Student: The target is antitoxin HicB from Oerskovia: MSSTTYQAQVRRDGRWWFVYVPELDTAGQARTLSEARDVAQEVIGLYLDIEPETVSVELEIELPEAARELWTVAAEREAEARAAVAAAAAMRREAIRKMTHDGISQADSARALGISQQRVSQLIHS

The starting binder is: MEEERELAREMVELARKASRDPDSPNFRFMKKKGNAAAAVAFLLRILRENGMPEEEYEPIYKKLRRLMRDPDFREALREELAR

Modelled complex:
Amino acid sequence: MSSTTYQAQVRRDGRWWFVYVPELDTAGQARTLSEARDVAQEVIGLYLDIEPETVSVELEIELPEAARELWTVAAEREAEARAAVAAAAAMRREAIRKMTHDGISQADSARALGISQQRVSQLIHS
Amino acid sequence: MEEERELAREMVELARKASRDPDSPNFRFMKKKGNAAAAVAFLLRILRENGMPEEEYEPIYKKLRRLMRDPDFREALREELAR
């Protein structure tokens, strides 16, 4: 009974997903990613002369480098945008706090800032 | 030796005739590094992708699994793939 889990490196190459098993220096190919685990099990089973369904496999799926980079940068940009929105909200609260400290009413603050009194109250209580 | 080599030659020719993409990553891998398991997996996958009926496929699968146990067949297959 095998307790070994094999690593399978899966990458796009042409119209196929190339499935490489470095521990055995053997490979297969899959039409879709959903087939990649089965392909790895089949080729390992053939190599070791064991039933494929008894083979434990972990997949490492590689995106093309350019796509991976864009995906990563997009996630970073999204996080920066969220932080910028939060910082802007904090700055607005501080501005109102300073106006209150100077003795300006919420009504006057709303008029000066071009927002509703309800909005001023919401920002203060946030 | 001659029997194993003839079977390996027939298998490689069948794979080449069934392949629609001689530049596939598996085909390039087999020509450079190839081992019997990769070659057999490649052929079997091509047969399934080209719609071979189960009744025809299953005997081929069983025969190839048995042949994989034969070191002479494995070496012959490797040599034929390298040509």

Tutor: Every structure and binding outcome here is a computed prediction, with no experimental measurement behind it.

Student: Does A41S show enhanced predicted affinity over the starting design?

Tutor: Yes, enhanced. Like the alanine, the binder's Ser41 rests against the target's Val43, but it adds a hydrogen bond to the target's Glu42. A small hydroxyl seems to supply a polar partner without crowding. This becomes the running best.

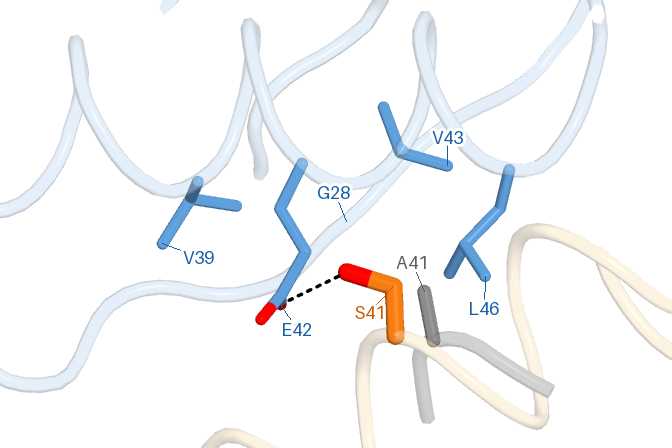
A41S near the target's Glu42 and Val43, with the old side chain gray, the new one orange and target residues blue. In every panel, a dashed line is a polar contact in that particular model; the text goes by what most predictions agree on, which may be fewer bonds.

Student: True or false: A37S+R45H+R69Q is predicted to bind less tightly than the running best.

Tutor: True, so it is dropped. Ser37 trades packing against the target's Leu46 and Tyr47 for a hydrogen bond to its Thr26. His45 reaches the target's Trp16 and Gln29, but the arginines' salt bridges to its Glu42 and Asp49 disappear. Any of these losses could matter.

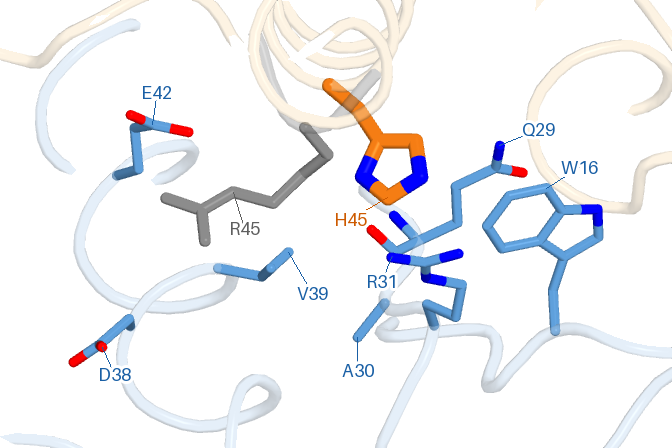
R45H beside the target's Trp16, Gln29 and Glu42.

Student: What does R45F+R65K do to predicted binding?

Tutor: It strengthens binding, and both mutations stay. Phe45 leaves the target's Val39 and Glu42 to lie against its Trp16, Gln29, Ala30 and Arg31, a surface that plausibly suits a flat ring. The binder's Arg48 takes over the Glu42 salt bridge. Lys65 pairs with the target's Glu51 and touches Leu46, but loses Asp49.

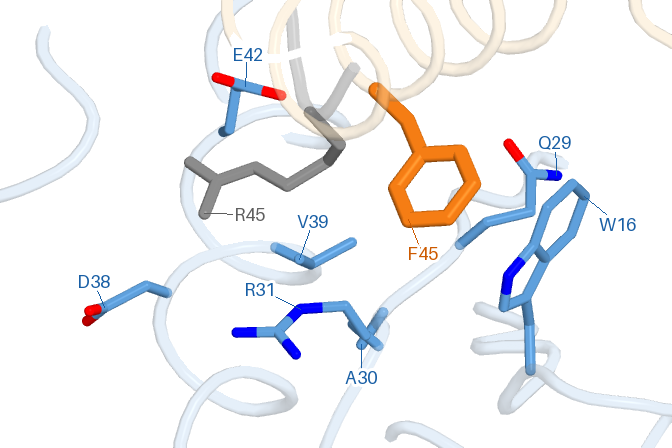
R45F among the target's Trp16, Gln29, Ala30 and Arg31.

Student: Does F45L+K65Y enhance predicted affinity?

Tutor: No, it is greatly diminished, and the pair is discarded. No reliable binding arrangement emerges, so I can only infer that losing the ring at 45, the charge facing the target's Glu51, or both is costly.

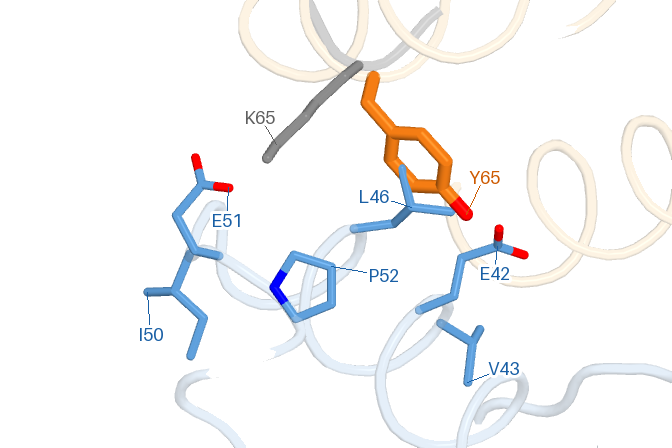
K65Y laid onto the earlier design's pose, near the target's Leu46 and Glu51.

Student: True or false: P25R+N35D+L43F is expected to bind less tightly.

Tutor: False; it binds more tightly in the model and becomes the running best. Pro25 touched only the target's Asp13. Arg25 forms a backbone hydrogen bond there and also lies along Phe18 and Arg11, despite the latter's like charge. Asp35 keeps the hydrogen bond to the target's Thr26 and adds packing, while position 43 makes no lasting contact either way. The credit can't be divided.

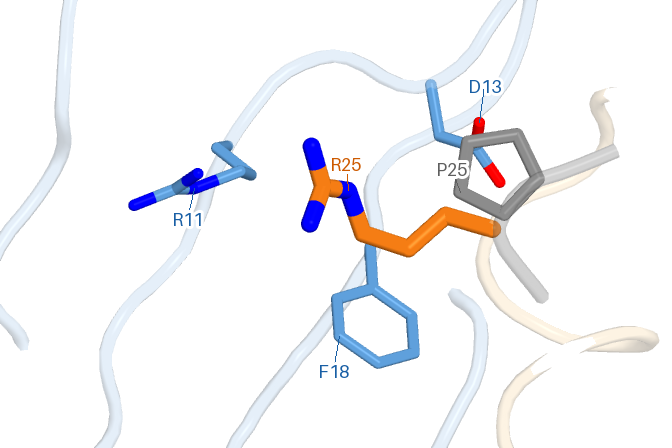
P25R beside the target's Arg11, Asp13 and Phe18.

Student: What does D35E+A37E+F45Y do to modelled binding?

Tutor: It weakens it severely, leaving no trustworthy complex, and is rejected. Putting a charge where Ala37 met the target's hydrophobic Leu46 and Tyr47 is one suspect, but the longer Glu35 or Tyr45's hydroxyl could contribute.

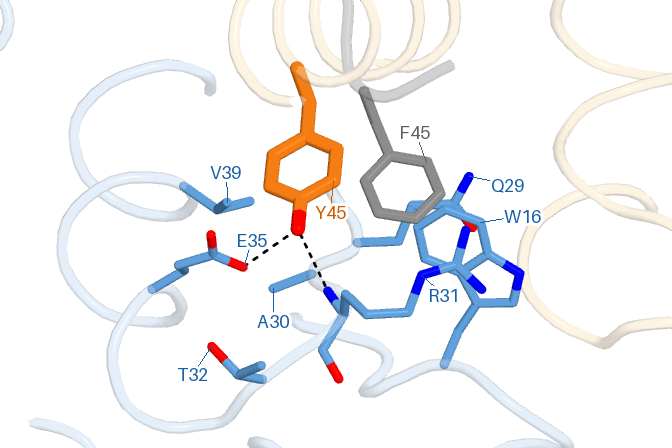
F45Y near the target's Trp16, Gln29 and Arg31.

Student: Does A38N+L44P show enhanced predicted affinity?

Tutor: No, it falls sharply, and neither mutation stays. Asn38 gains a hydrogen bond to the target's Thr26, but the binder shifts and its Arg25 loses packing. Leu44 only grazed the target, so proline may do harm by distorting the binder's third helix.

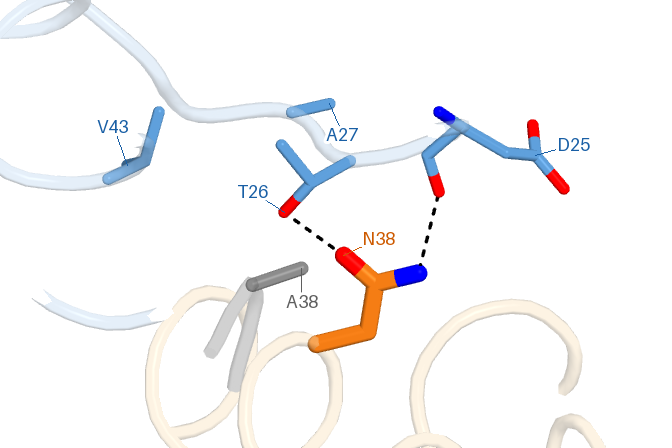
A38N near the target's Thr26, Ala27 and Val43.

Student: True or false: A15I+F29H+K65R is predicted to bind less tightly.

Tutor: False; it binds more tightly and is carried forward. His29 retains the phenylalanine's contacts with the target's Phe18, Thr26 and Ala27, exchanging Tyr20 for Asp25. Arg65 gives up packing on the target's Leu46 for a salt bridge to Glu51 and a hydrogen bond to Ile50's backbone. Position 15 stays off the interface. The better-matched polar groups may help, though no mutation is isolated.

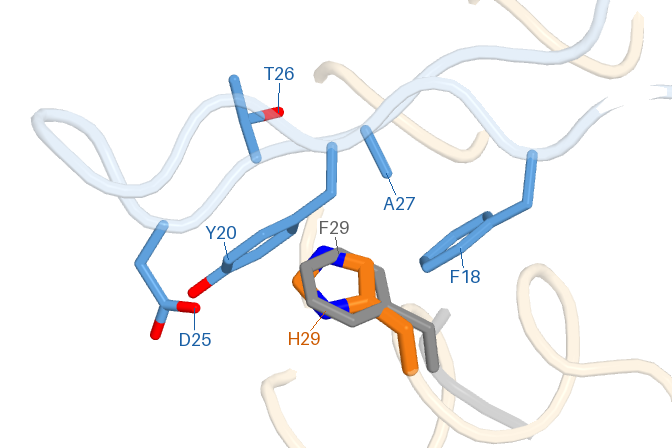
F29H among the target's Phe18, Tyr20, Asp25, Thr26 and Ala27.

Student: What does D35G+A38E do to predicted binding?

Tutor: It weakens binding, so the running best stands. Gly35 loses the hold on the target's Thr26, and Glu38 presses against its Ala27, which the binder's His29 no longer touches. Crowding at 38 or a floppier loop could be responsible.

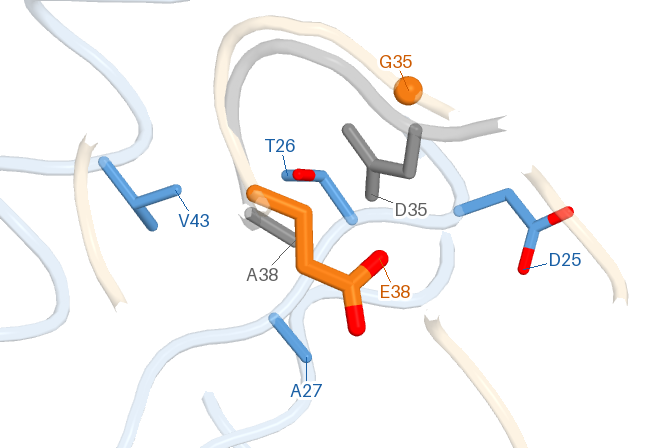
A38E and D35G near the target's Asp25, Thr26 and Ala27.

Student: Does D35A alone enhance predicted affinity?

Tutor: No, it is comparable, and Asp35 stays. Alanine also loses the hydrogen bond to the target's Thr26, while the binder's Met30 picks up contact there. That bond looks dispensable, so its loss probably doesn't explain the previous round by itself.

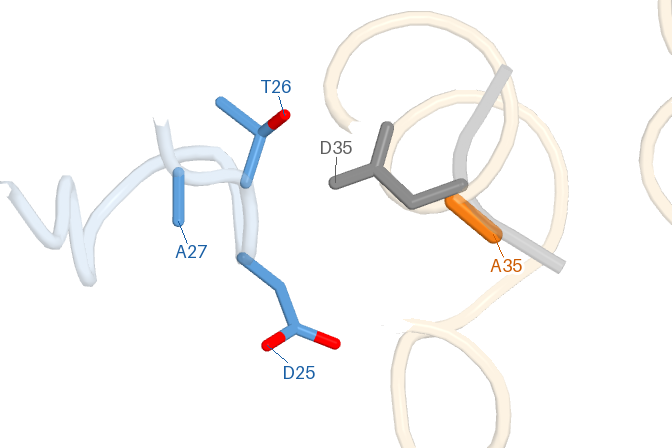
D35A beside the target's Asp25 and Thr26.

Student: True or false: R20L+S24G+M68R is expected to bind less tightly.

Tutor: True, and it is set aside. Arg68 preserves methionine's packing against the target's Leu46, adding a hydrogen bond to that backbone and a salt bridge to Asp49. Positions 20 and 24 have little or no contact before or after. The contacts don't explain this decline.

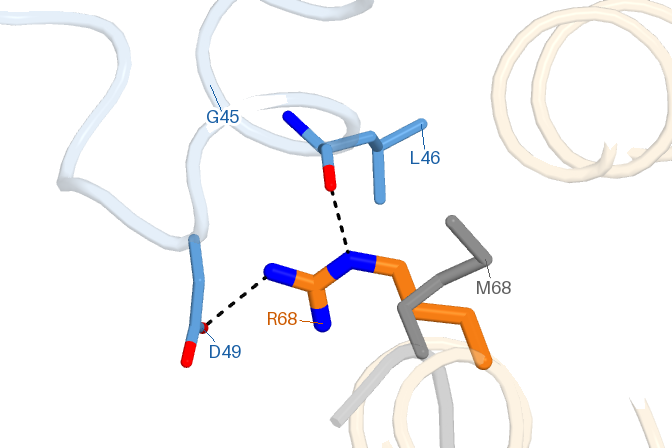
M68R beside the target's Leu46 and Asp49.

Student: What does L44Y+F45Y+R48H do to computed binding?

Tutor: It weakens it greatly and is dropped. Tyr45 hydrogen-bonds to the target's Glu35 and Arg31 backbone, but leaves Gln29 and Ala30. Tyr44 leans on the target's Glu42, which loses both its salt bridge from position 48 and its hydrogen bond from Ser41. The new contacts apparently don't repay those losses.

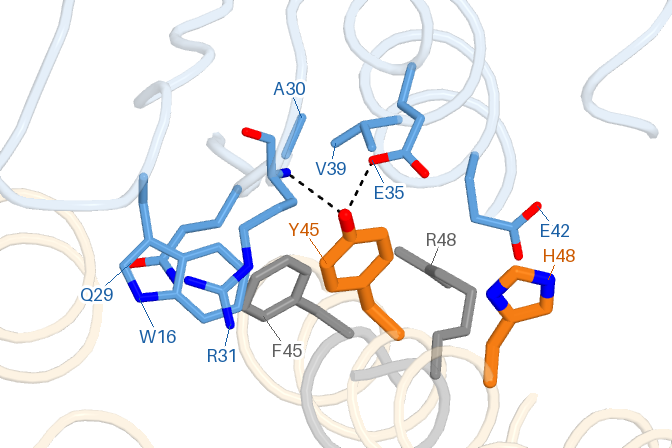
F45Y and R48H near the target's Trp16, Arg31, Glu35 and Glu42.

Student: Does K33R+Y57F+R69A show enhanced predicted affinity?

Tutor: No, comparable, so nothing changes. Arg33 pairs with the target's Asp25 just as lysine did, and Phe57 loses only a glancing contact with its Glu42. Ala69 gives up the salt bridge to the target's Asp49, suggesting that link is optional.

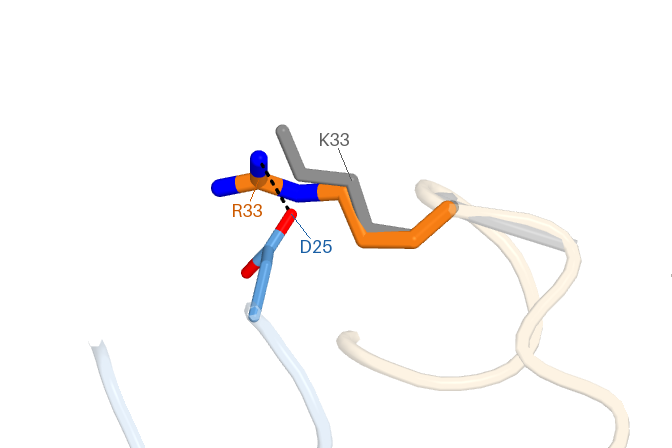
K33R facing the target's Asp25.

Student: True or false: F42V+F45N+R65M is predicted to bind less tightly.

Tutor: True, far less tightly, and it is rejected. Val42 keeps the target's Gln29 but loses Trp16, and Asn45 merely brushes both. Met65 touches the target's Leu46 but cannot replace arginine's bonds to Ile50 and Glu51. Two separate patches suffer at once.

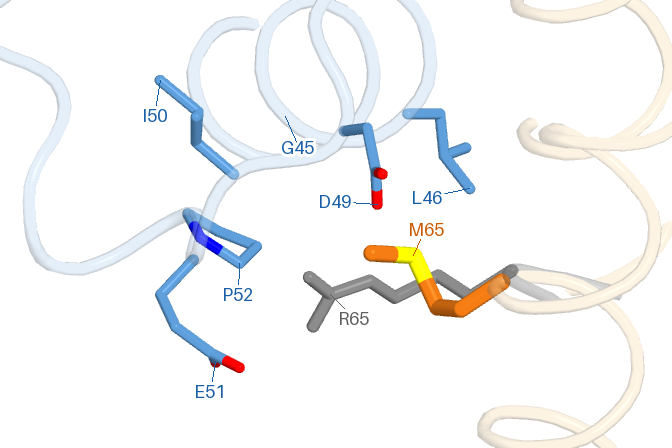
R65M near the target's Leu46, Ile50 and Glu51.

Student: What does D21S do to predicted binding?

Tutor: Nothing notable; binding holds steady, and Asp21 remains. Neither side chain has a lasting target contact from this binder loop, which fits the result.

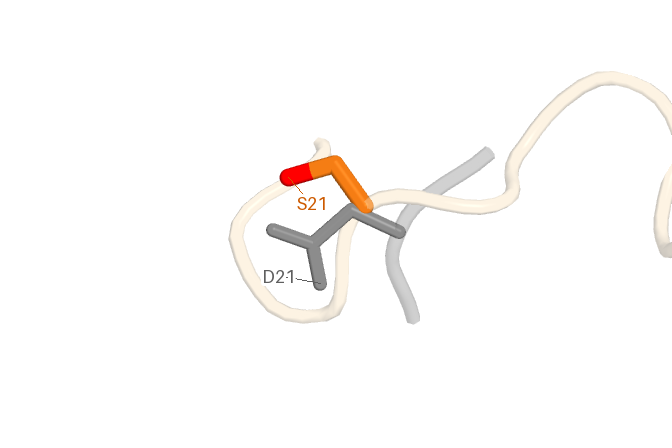
D21S, with no target residue close enough to draw.

Student: Does N26P+F42Y+R48F enhance modelled affinity?

Tutor: No, it is much diminished, and none is kept. Pro26 still touches the target's Phe18 and Gln29 but loses the hydrogen bond to the latter. Tyr42 loses the target's Trp16, and Phe48 abandons its Glu42 for Arg31. Ser41's bond to Glu42 also goes, so several causes are possible.

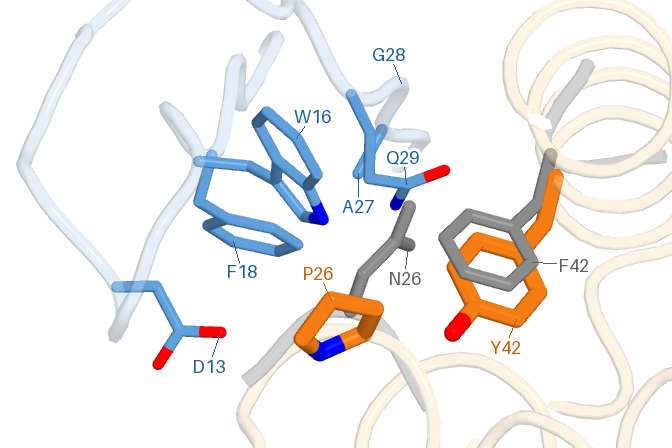
N26P and F42Y near the target's Trp16, Phe18 and Gln29.

Student: True or false: L44A+F45I is expected to bind less tightly.

Tutor: True, so it is discarded. Ala44 skims the target's Glu42 as leucine did, whereas Ile45 reaches only its Trp16, losing Gln29, Ala30 and Arg31. A branched side chain seems unable to cover what the ring does.

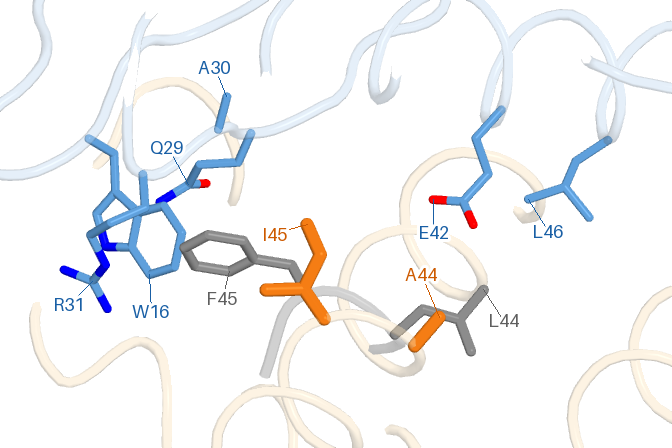
F45I and L44A near the target's Trp16, Gln29, Arg31 and Glu42.

Student: Which design comes out best overall?

Tutor: The one from the A15I+F29H+K65R round, with a confidently modelled interface and far better predicted binding than the start. It carries A15I+P25R+F29H+N35D+A41S+L43F+R45F, with position 65 back to arginine: MEEERELAREMVELIRKASRDPDSRNFRHMKKKGDAAAAVSFFLFILRENGMPEEEYEPIYKKLRRLMRDPDFREALREELAR

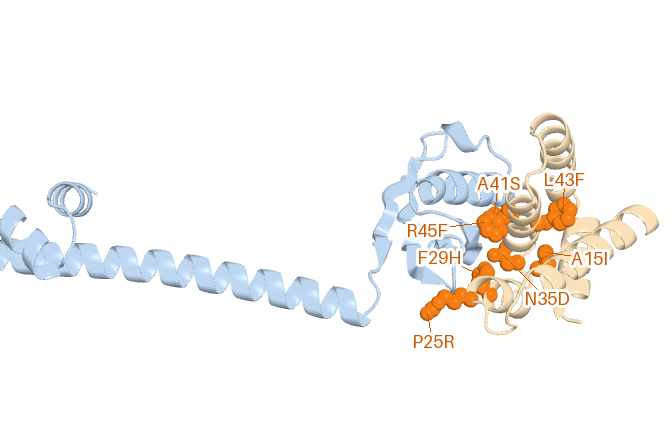
The final complex, with the target pale blue, the binder pale orange and side chains that differ from the start as orange spheres.

Student: So what does this target want from a binder?

Tutor: The predictions favor phenylalanines at binder positions 42 and 45 against the target's Trp16 and Gln29, with Arg25, Asn26 and His29 covering the strands around its Phe18. Small nonpolar Ala37 and Val40, along with Met68, meet the target's Leu46. Its acidic residues take polar or positive partners: Ser41 and Arg48 for Glu42, Arg65 for Glu51, and lysine or arginine at 33 for Asp25. The binder's Glu49 pairs with the target's Arg31, while binder positions 21, 35 and 69 look more forgiving.

The predictions discourage replacing Phe45, even with tyrosine, removing the positive charge at 48 or 65, enlarging 37 or 38, and putting proline at helical positions 26 or 44. Those warnings come from combined mutations, so each is an inference about what lowers predicted binding.